# Swapping side chains on a nanobody against a RelE family toxin

The surface this nanobody covers is made of several strands, neighbouring loops and a short stretch of helix. It belongs to the target, a bacterial RelE family toxin from a toxin-antitoxin system.

Target sequence: MKYICSTKKGVGTMKIEYKKKAVKYINSCDKSTKRRLKDSIEKLPLGDVKKLTGYECEYRLRIGNLRVLFTFENDIITINEIRPRGKAYKRL

Starting nanobody (VHH): EVQLVESGGGLVQPGRSLTLSCAASGFTFIDFTMGWYRQAPGKQRELVAAINQDSIFDADSVKGRFTISRDNAKNSIYLQMNSLRPEDTALYYCAAQNQKGGDDYWGQGTQVTVSS

Here is the predicted structure of the unmutated complex.
Amino acid sequence: MKYICSTKKGVGTMKIEYKKKAVKYINSCDKSTKRRLKDSIEKLPLGDVKKLTGYECEYRLRIGNLRVLFTFENDIITINEIRPRGKAYKRL
Amino acid sequence: EVQLVESGGGLVQPGRSLTLSCAASGFTFIDFTMGWYRQAPGKQRELVAAINQDSIFDADSVKGRFTISRDNAKNSIYLQMNSLRPEDTALYYCAAQNQKGGDDYWGQGTQVTVSS
């Protein structure tokens, strides 16, 4: 079951859901970083997006030194995790 | 100055096809993610399809019927719309955003009307 802490509209009517891990990371960021994340995420799938190798619906949005891991499926963008480039763990 | 100019809209019968074009200028085209969005009267604008250099994103409502494509030599994107339905009636907008961030840009839209 996905944790949906908040739902925000992207560019147009795309629905954006955040997993708990992503919300926790965003809440730990300073104001300017929160604003950069919000602005870039809300414009998905526009932006610096690459498909993750070996995954059908998994993508990475790059915002400076941060990577936003997300899935796009069934007209929903799910923000799974946000991590610094080269230092992030995939942990529950 | 960034400019996005849509064309190809019109009135068509259900089941028919249309091709929309969006010509872009004023930026380095390959650095942008491009997309088609649509807005029907009284509804919110929604993603139809988006494309960058390695990925295509399609809304579920148009999968299998609409195909986005990109021609870097002509600084253009296209939307091939097949099997059109009355619910596809909307103003279709071309959109662009630099992959390095910044403002998004929007065209003025081209009307597609699907009616008997």

All structures and binding outcomes here are computer predictions, not measurements. Each step alters the incumbent, the best design so far, and swaps are always in the binder. Numbering runs sequentially along each chain and follows no antibody scheme.

## Step 1: S55→Y

The starting design has no reliable pose, so the partners of S55 in CDR2 are unknown. What does a large aromatic side chain do here?

Prediction: The swap is predicted to impair binding. The pose stays uncertain, leaving no contacts to explain why.

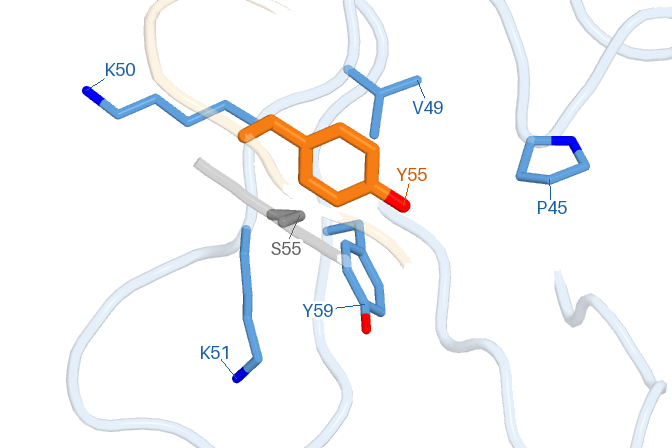
S55→Y with target P45, V49, K50, K51 and Y59; the old side chain is gray, the new one orange and target residues blue. Each close-up shows one of several predicted models, with close polar atoms joined by dashes; the discussion ignores those that don't recur across predictions.

## Step 2: D103→W

D103 in CDR3 also has no established contacts. How does trading its charge for tryptophan turn out?

Prediction: Impaired binding is predicted, and aspartate stays. The added hydrophobic surface brings no dependable pose.

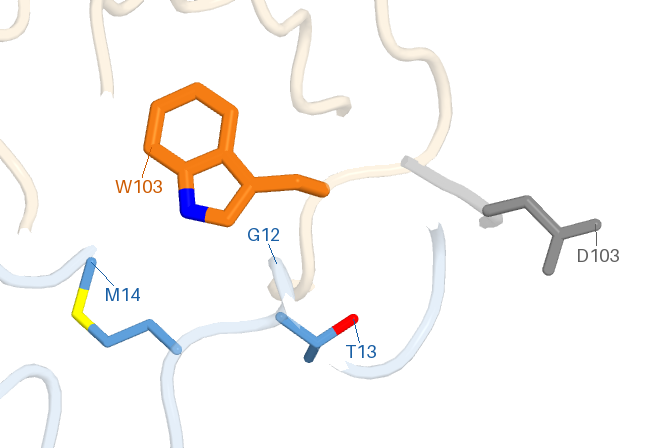
D103→W with target G12, T13 and M14, the old binder overlaid on the new pose.

## Step 3: A50→I, D58→L and Q97→Y

A50 and D58 lie in CDR2 and Q97 in CDR3, all without known partners. What comes of making them more hydrophobic together?

Prediction: Predicted binding hardly changes, and the swaps are dropped. With the pose unresolved, their separate effects cannot be read.

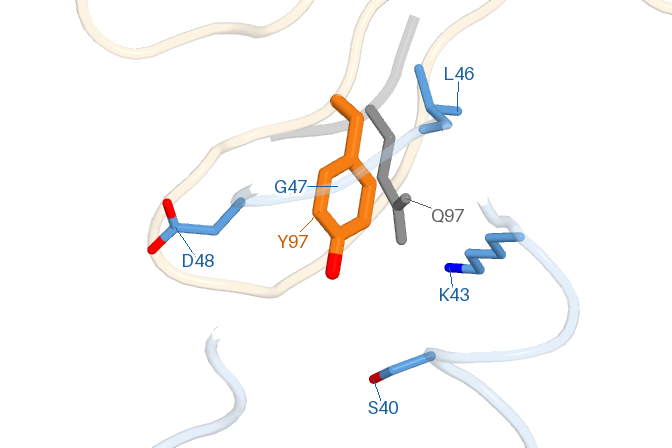
Q97→Y with target S40, K43, L46, G47 and D48.

## Step 4: T33→V

Valine keeps the shape of T33 in CDR1, whose contacts are undetermined, but replaces its hydroxyl with a methyl. Does that matter?

Prediction: Valine is predicted to impair binding, so threonine remains. The hydroxyl may be useful, though neither design has a pose firm enough to show how.

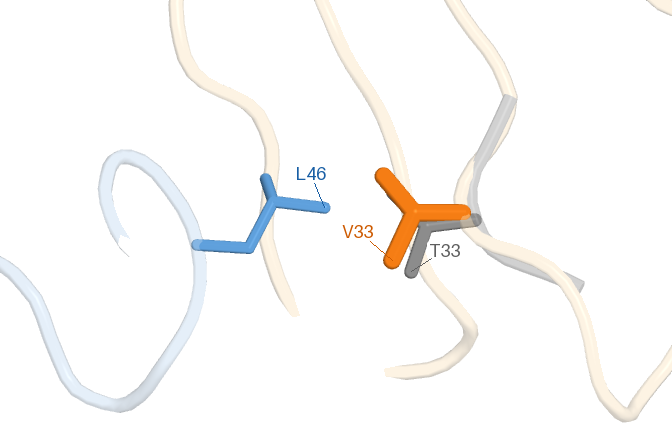
T33→V with target L46, the old binder overlaid on the new pose.

## Step 5: F57→R

F57 in CDR2 cannot be placed reliably against the target. What if its ring becomes a positively charged chain?

Prediction: This swap is expected to impair binding and is discarded. No trustworthy pose emerges to supply a reason.

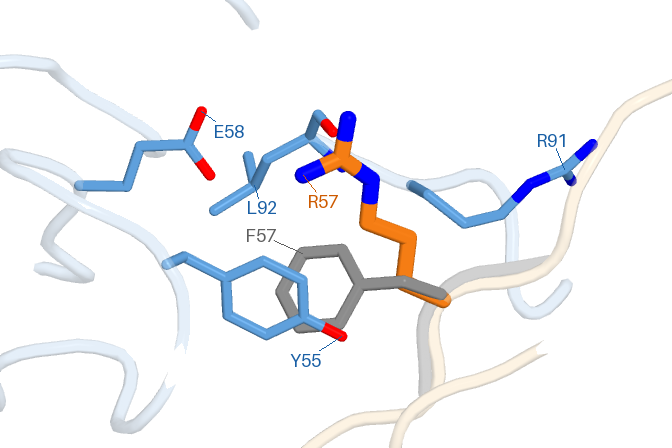
F57→R with target Y55, E58, R91 and L92, the old binder overlaid on the new pose.

## Step 6: D54→R, S55→G and D58→N

These CDR2 residues have no defined partners. What follows from removing two negative charges while adding a positive one and a flexible glycine?

Prediction: Together the swaps are predicted to impair binding, for reasons the uncertain pose cannot reveal. The starting design is still the incumbent.

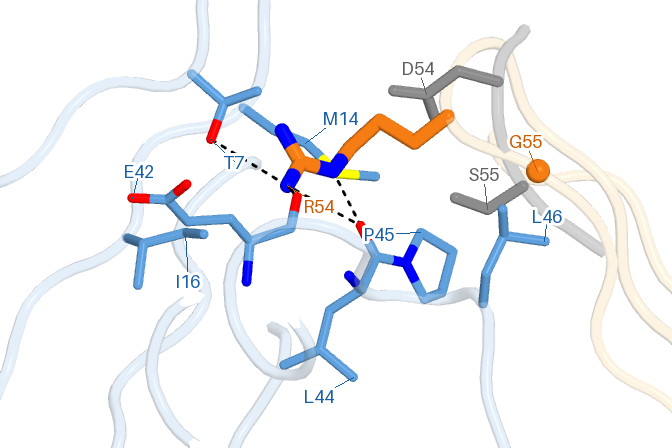
D54→R and S55→G with target residues including M14, P45 and L46, the old binder overlaid on the new pose.

## Step 7: D104→I

D104 is an acidic CDR3 residue with no assigned contacts. How does a branched hydrocarbon fare in its place?

Prediction: Isoleucine is predicted to improve binding and joins the incumbent. A credible pose appears, with I104 against target V11, K43 and L46. Two hydrophobic side chains and the carbon stem of a lysine probably suit isoleucine better than aspartate, which is costly to strip of water.

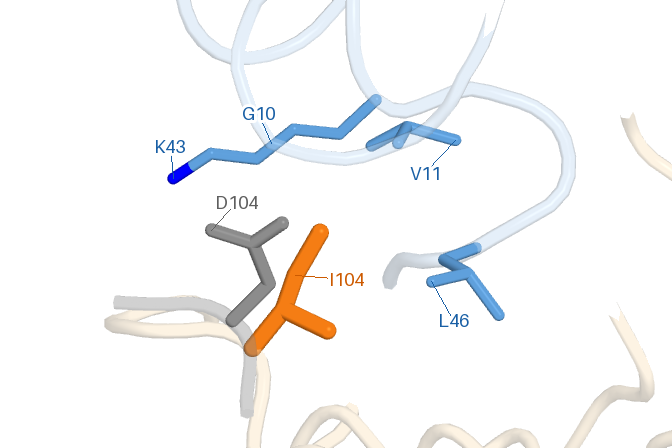
D104→I with target G10, V11, K43 and L46.

## Step 8: A50→H

A50 in CDR2 only grazes target P45. What happens when its methyl grows into a histidine side chain?

Prediction: The swap is predicted to impair binding severely, so alanine stays. The pose becomes unreliable, perhaps because a polar ring fits poorly beside the proline.

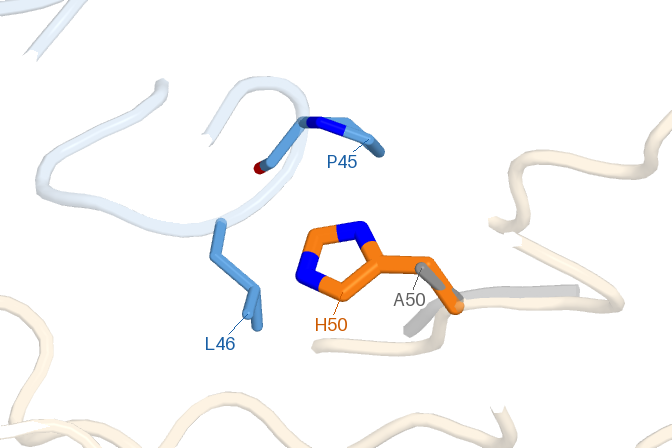
A50→H with target P45 and L46.

## Step 9: N52→I, A59→K and Q99→N

In CDR2, N52 hydrogen-bonds to the backbone of target V49 and A59 brushes target D75. In CDR3, Q99 rests on target D48. What is the effect of replacing all three?

Prediction: Binding is predicted to stay about level, and the incumbent stands. I52 trades the hydrogen bond for packing against target P45 and V49, K59 still brushes target D75, and N99 forms a main-chain hydrogen bond with the backbone of target D48. Binder T33 and Q44 lose their packing on target L46 and T13, respectively, so gains and losses may cancel.

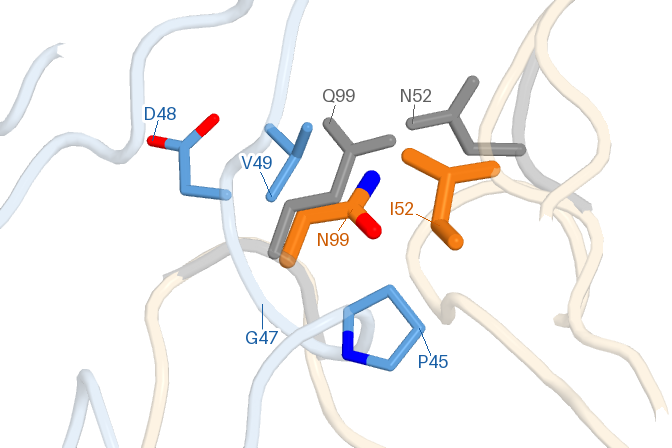
N52→I and Q99→N with target P45, G47, D48 and V49.

## Step 10: S55→A

S55 in CDR2 makes glancing contact with target K51 and Y59. Does removing its hydroxyl make a difference?

Prediction: Little change in binding is predicted, and serine is retained. A55 settles against target Y59, and the hydroxyl seems dispensable.

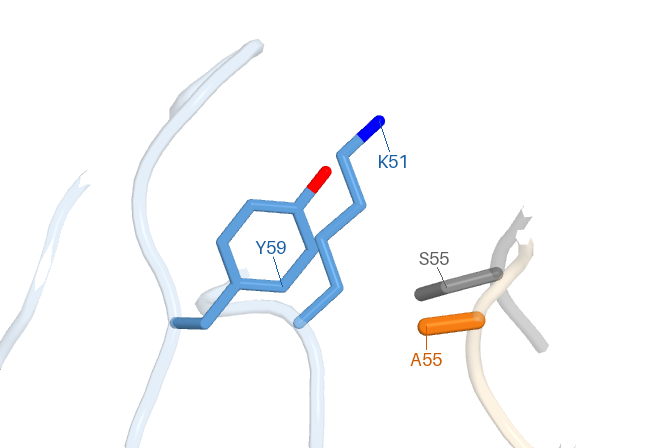
S55→A with target K51 and Y59.

## Step 11: T33→S

T33 in CDR1 leans on target L46 and hydrogen-bonds to the backbone of target G47. What does deleting its methyl do?

Prediction: Serine is predicted to improve binding greatly and is carried forward. S33 keeps both interactions and also fits against target G47, while binder Q97 gains contact with target K43. The smaller side chain plausibly lets this target loop sit more snugly without sacrificing the hydrogen bond.

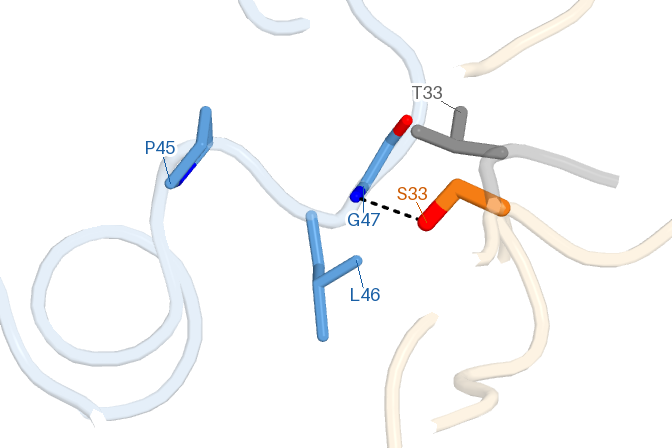
T33→S with target P45, L46 and G47.

## Step 12: S33→G

S33 lies against target L46 and G47, hydrogen-bonding to the latter's backbone. What if it shrinks to glycine?

Prediction: Sharply impaired binding is predicted, so serine stays. G33 scarcely reaches target L46 and loses the bond to target G47. Binder Q99 gains a backbone hydrogen bond with target D48, apparently too little to compensate.

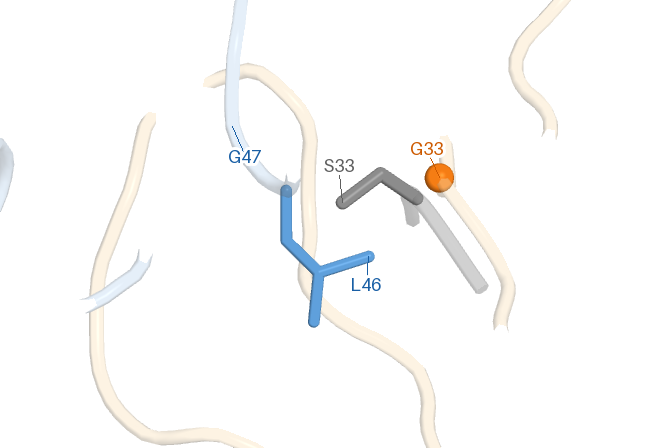
S33→G with target L46 and G47.

## Step 13: D58→Y, Q97→V and Q99→Y

D58 in CDR2 skims target F72 and D75. In CDR3, Q97 contacts target K43 and L46, and Q99 contacts target G47 and D48. How do three less polar residues fare?

Prediction: The trio is predicted to improve binding, and all three enter the incumbent. Each keeps its predecessor's partners. Binder N52 moves its hydrogen bond from the backbone of target V49 to that of P45, while binder S55 and F57 gain packing on target Y59 and F70, respectively. Removing a negative charge near target D75 may help, as may valine beside target L46, but no single swap can be credited.

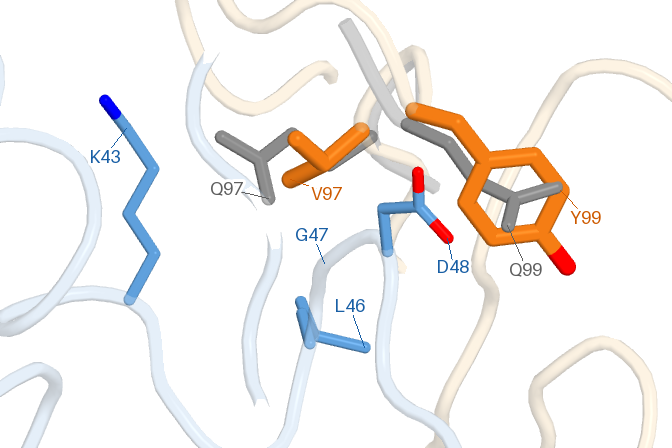
Q97→V and Q99→Y with target K43, L46, G47 and D48.

## Step 14: Y99→N

Y99 in CDR3 covers target G47 and D48. What happens with a short amide there?

Prediction: Predicted binding is essentially unchanged, and tyrosine is kept. N99 packs only against target D48, and binder N52 loses its bond to target P45. The ring therefore seems unnecessary for the previous step's gain.

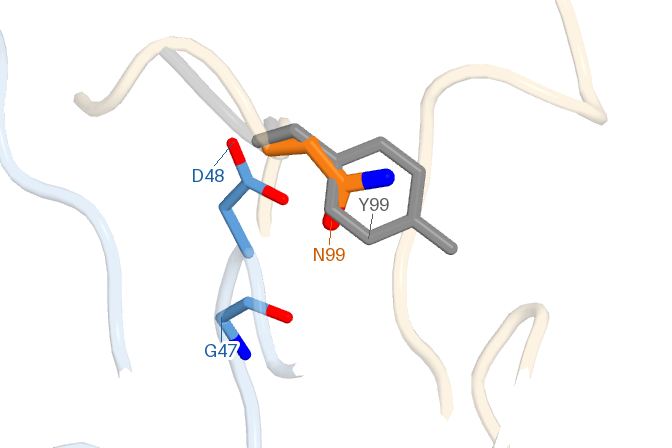
Y99→N with target G47 and D48.

## Step 15: S33→I

S33 in CDR1 combines contact with target L46 and G47 with a hydrogen bond to the target backbone. How does a larger, nonpolar side chain compare?

Prediction: Isoleucine is predicted to impair binding strongly and is rejected. It retains only target L46, and binder A50, S55 and F57 lose packing on target P45, Y59 and F70, respectively. Taken with valine, threonine and glycine, this suggests the position needs both small size and a hydroxyl.

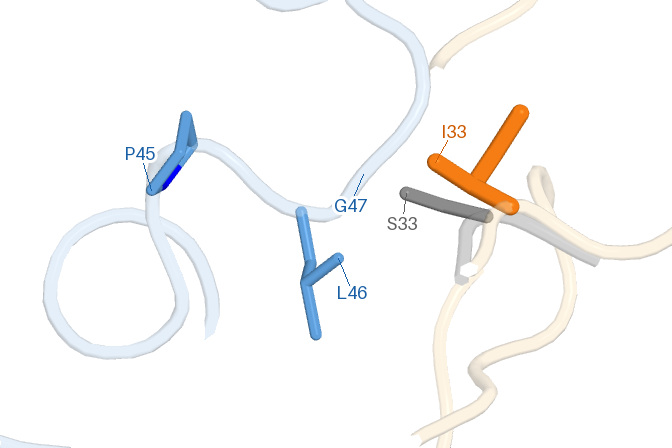
S33→I with target P45, L46 and G47.

## Step 16: F57→L

F57 in CDR2 nestles among target P45, V49, Y59, F70 and F72. What does leucine do in this hydrophobic patch?

Prediction: Binding is expected to hold roughly steady, and phenylalanine remains. L57 keeps target P45, Y59 and F72, though binder N52 loses its bond to target P45. Binder S55 gains a hydrogen bond to the backbone of target V49 and contact with target K50, which may offset the losses.

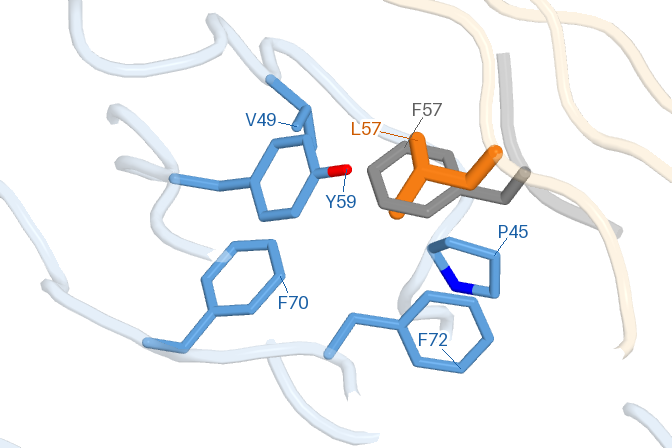
F57→L with target P45, V49, Y59, F70 and F72.

## Step 17: N52→I, F57→L and Y99→R

Binder N52 bonds to the backbone of target P45, binder F57 occupies the hydrophobic patch, and binder Y99 meets target G47 and D48. What results from changing them together?

Prediction: The combination is predicted to impair binding and is set aside. I52 touches target V49, L57 reaches only target Y59 and F72, and R99 keeps the tyrosine's partners. Binder Q53 gains contact with target K50, but binder A50 and S55 lose their packing. Reduced contact around target P45 may be responsible, though the swaps' effects cannot be separated.

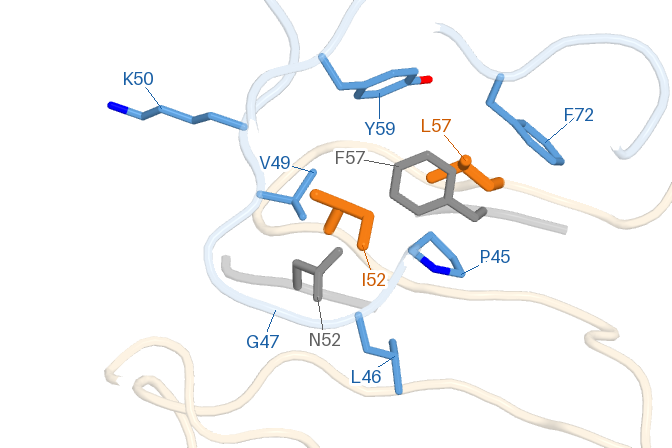
F57→L and N52→I with target residues including P45, V49, Y59 and F72.

## Step 18: G35→W

G35 in CDR1 lies just within reach of target L46. What follows when the smallest residue becomes the largest?

Prediction: Tryptophan is predicted to impair binding heavily, so glycine stays. W35 presses on target P45 and L46, and the pose shifts. Binder A50 and N52 now meet target L46, and binder S55 bonds to the backbone of target G47, but binder S33 loses its packing and hydrogen bond. The added bulk probably displaces a better arrangement than the one it creates.

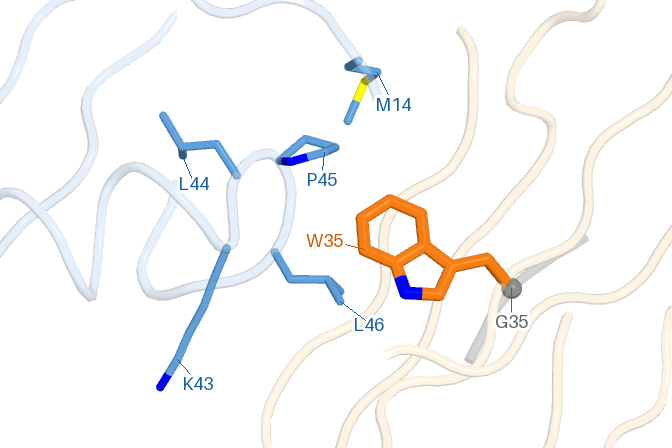
G35→W with target M14, K43, L44, P45 and L46, the old binder overlaid on the new pose.

## Step 19: F57→E

Binder F57 contacts target P45, V49, Y59, F70 and F72. How does a negatively charged side chain fare among them?

Prediction: Greatly impaired binding is predicted, and the incumbent stands. No reliable pose remains, probably because burying a carboxylate among nonpolar groups is costly.

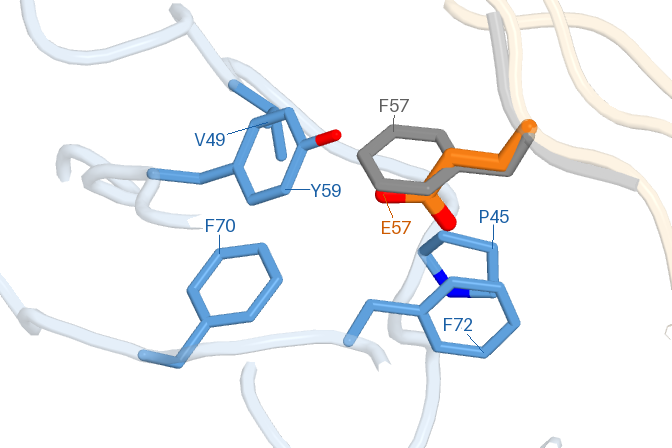
F57→E with target P45, V49, Y59, F70 and F72, the variant overlaid on the earlier pose.

## The design with T33→S, D58→Y, Q97→V, Q99→Y and D104→I

The best design overall is the incumbent from step 13. Its interface is modelled with confidence, and its swaps are predicted to improve binding greatly over the start.

Final sequence: EVQLVESGGGLVQPGRSLTLSCAASGFTFIDFSMGWYRQAPGKQRELVAAINQDSIFYADSVKGRFTISRDNAKNSIYLQMNSLRPEDTALYYCAAVNYKGGDIYWGQGTQVTVSS

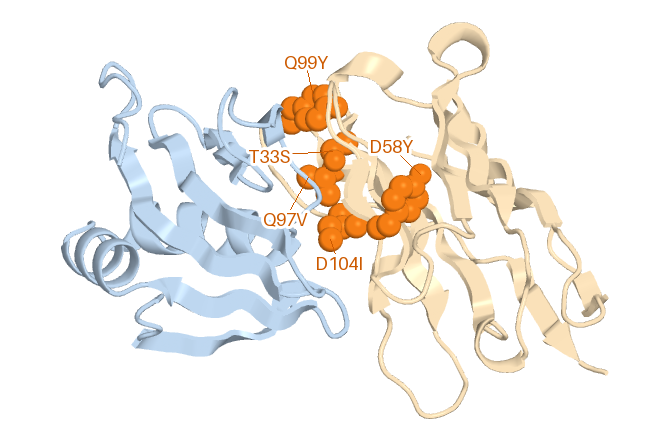
The final complex, with the target pale blue, the binder pale orange and side chains that differ from the start as orange spheres.

## What this target wants from a binder

The predictions favor a close fit around the target loop from P45 to D48. Binder position 33 does best with serine, which is small yet able to hydrogen-bond to the backbone of target G47. Nearby, binder G35 and A50 leave room for the loop, and binder N52 bonds to its backbone.

Hydrophobic side chains are favored on either side. At binder position 57, phenylalanine suits the patch around target Y59, F70 and F72, and leucine alone does about as well. Isoleucine is preferred to aspartate at binder position 104, which joins binder V97 against target K43. Binder position 99 is more tolerant, accepting tyrosine or asparagine.

The framework also contributes modelled contacts, although no step tests them. Binder Y37, L47 and W106 together cover target V11, M14, P45 and L46. Binder Q44 and R45 meet target T13, and binder D60 lies against target N74 and D75 despite the like charge of the two aspartates.

The predictions disfavor charge at binder position 57, tryptophan at 35, histidine at 50, and either extra bulk or loss of the hydroxyl at 33.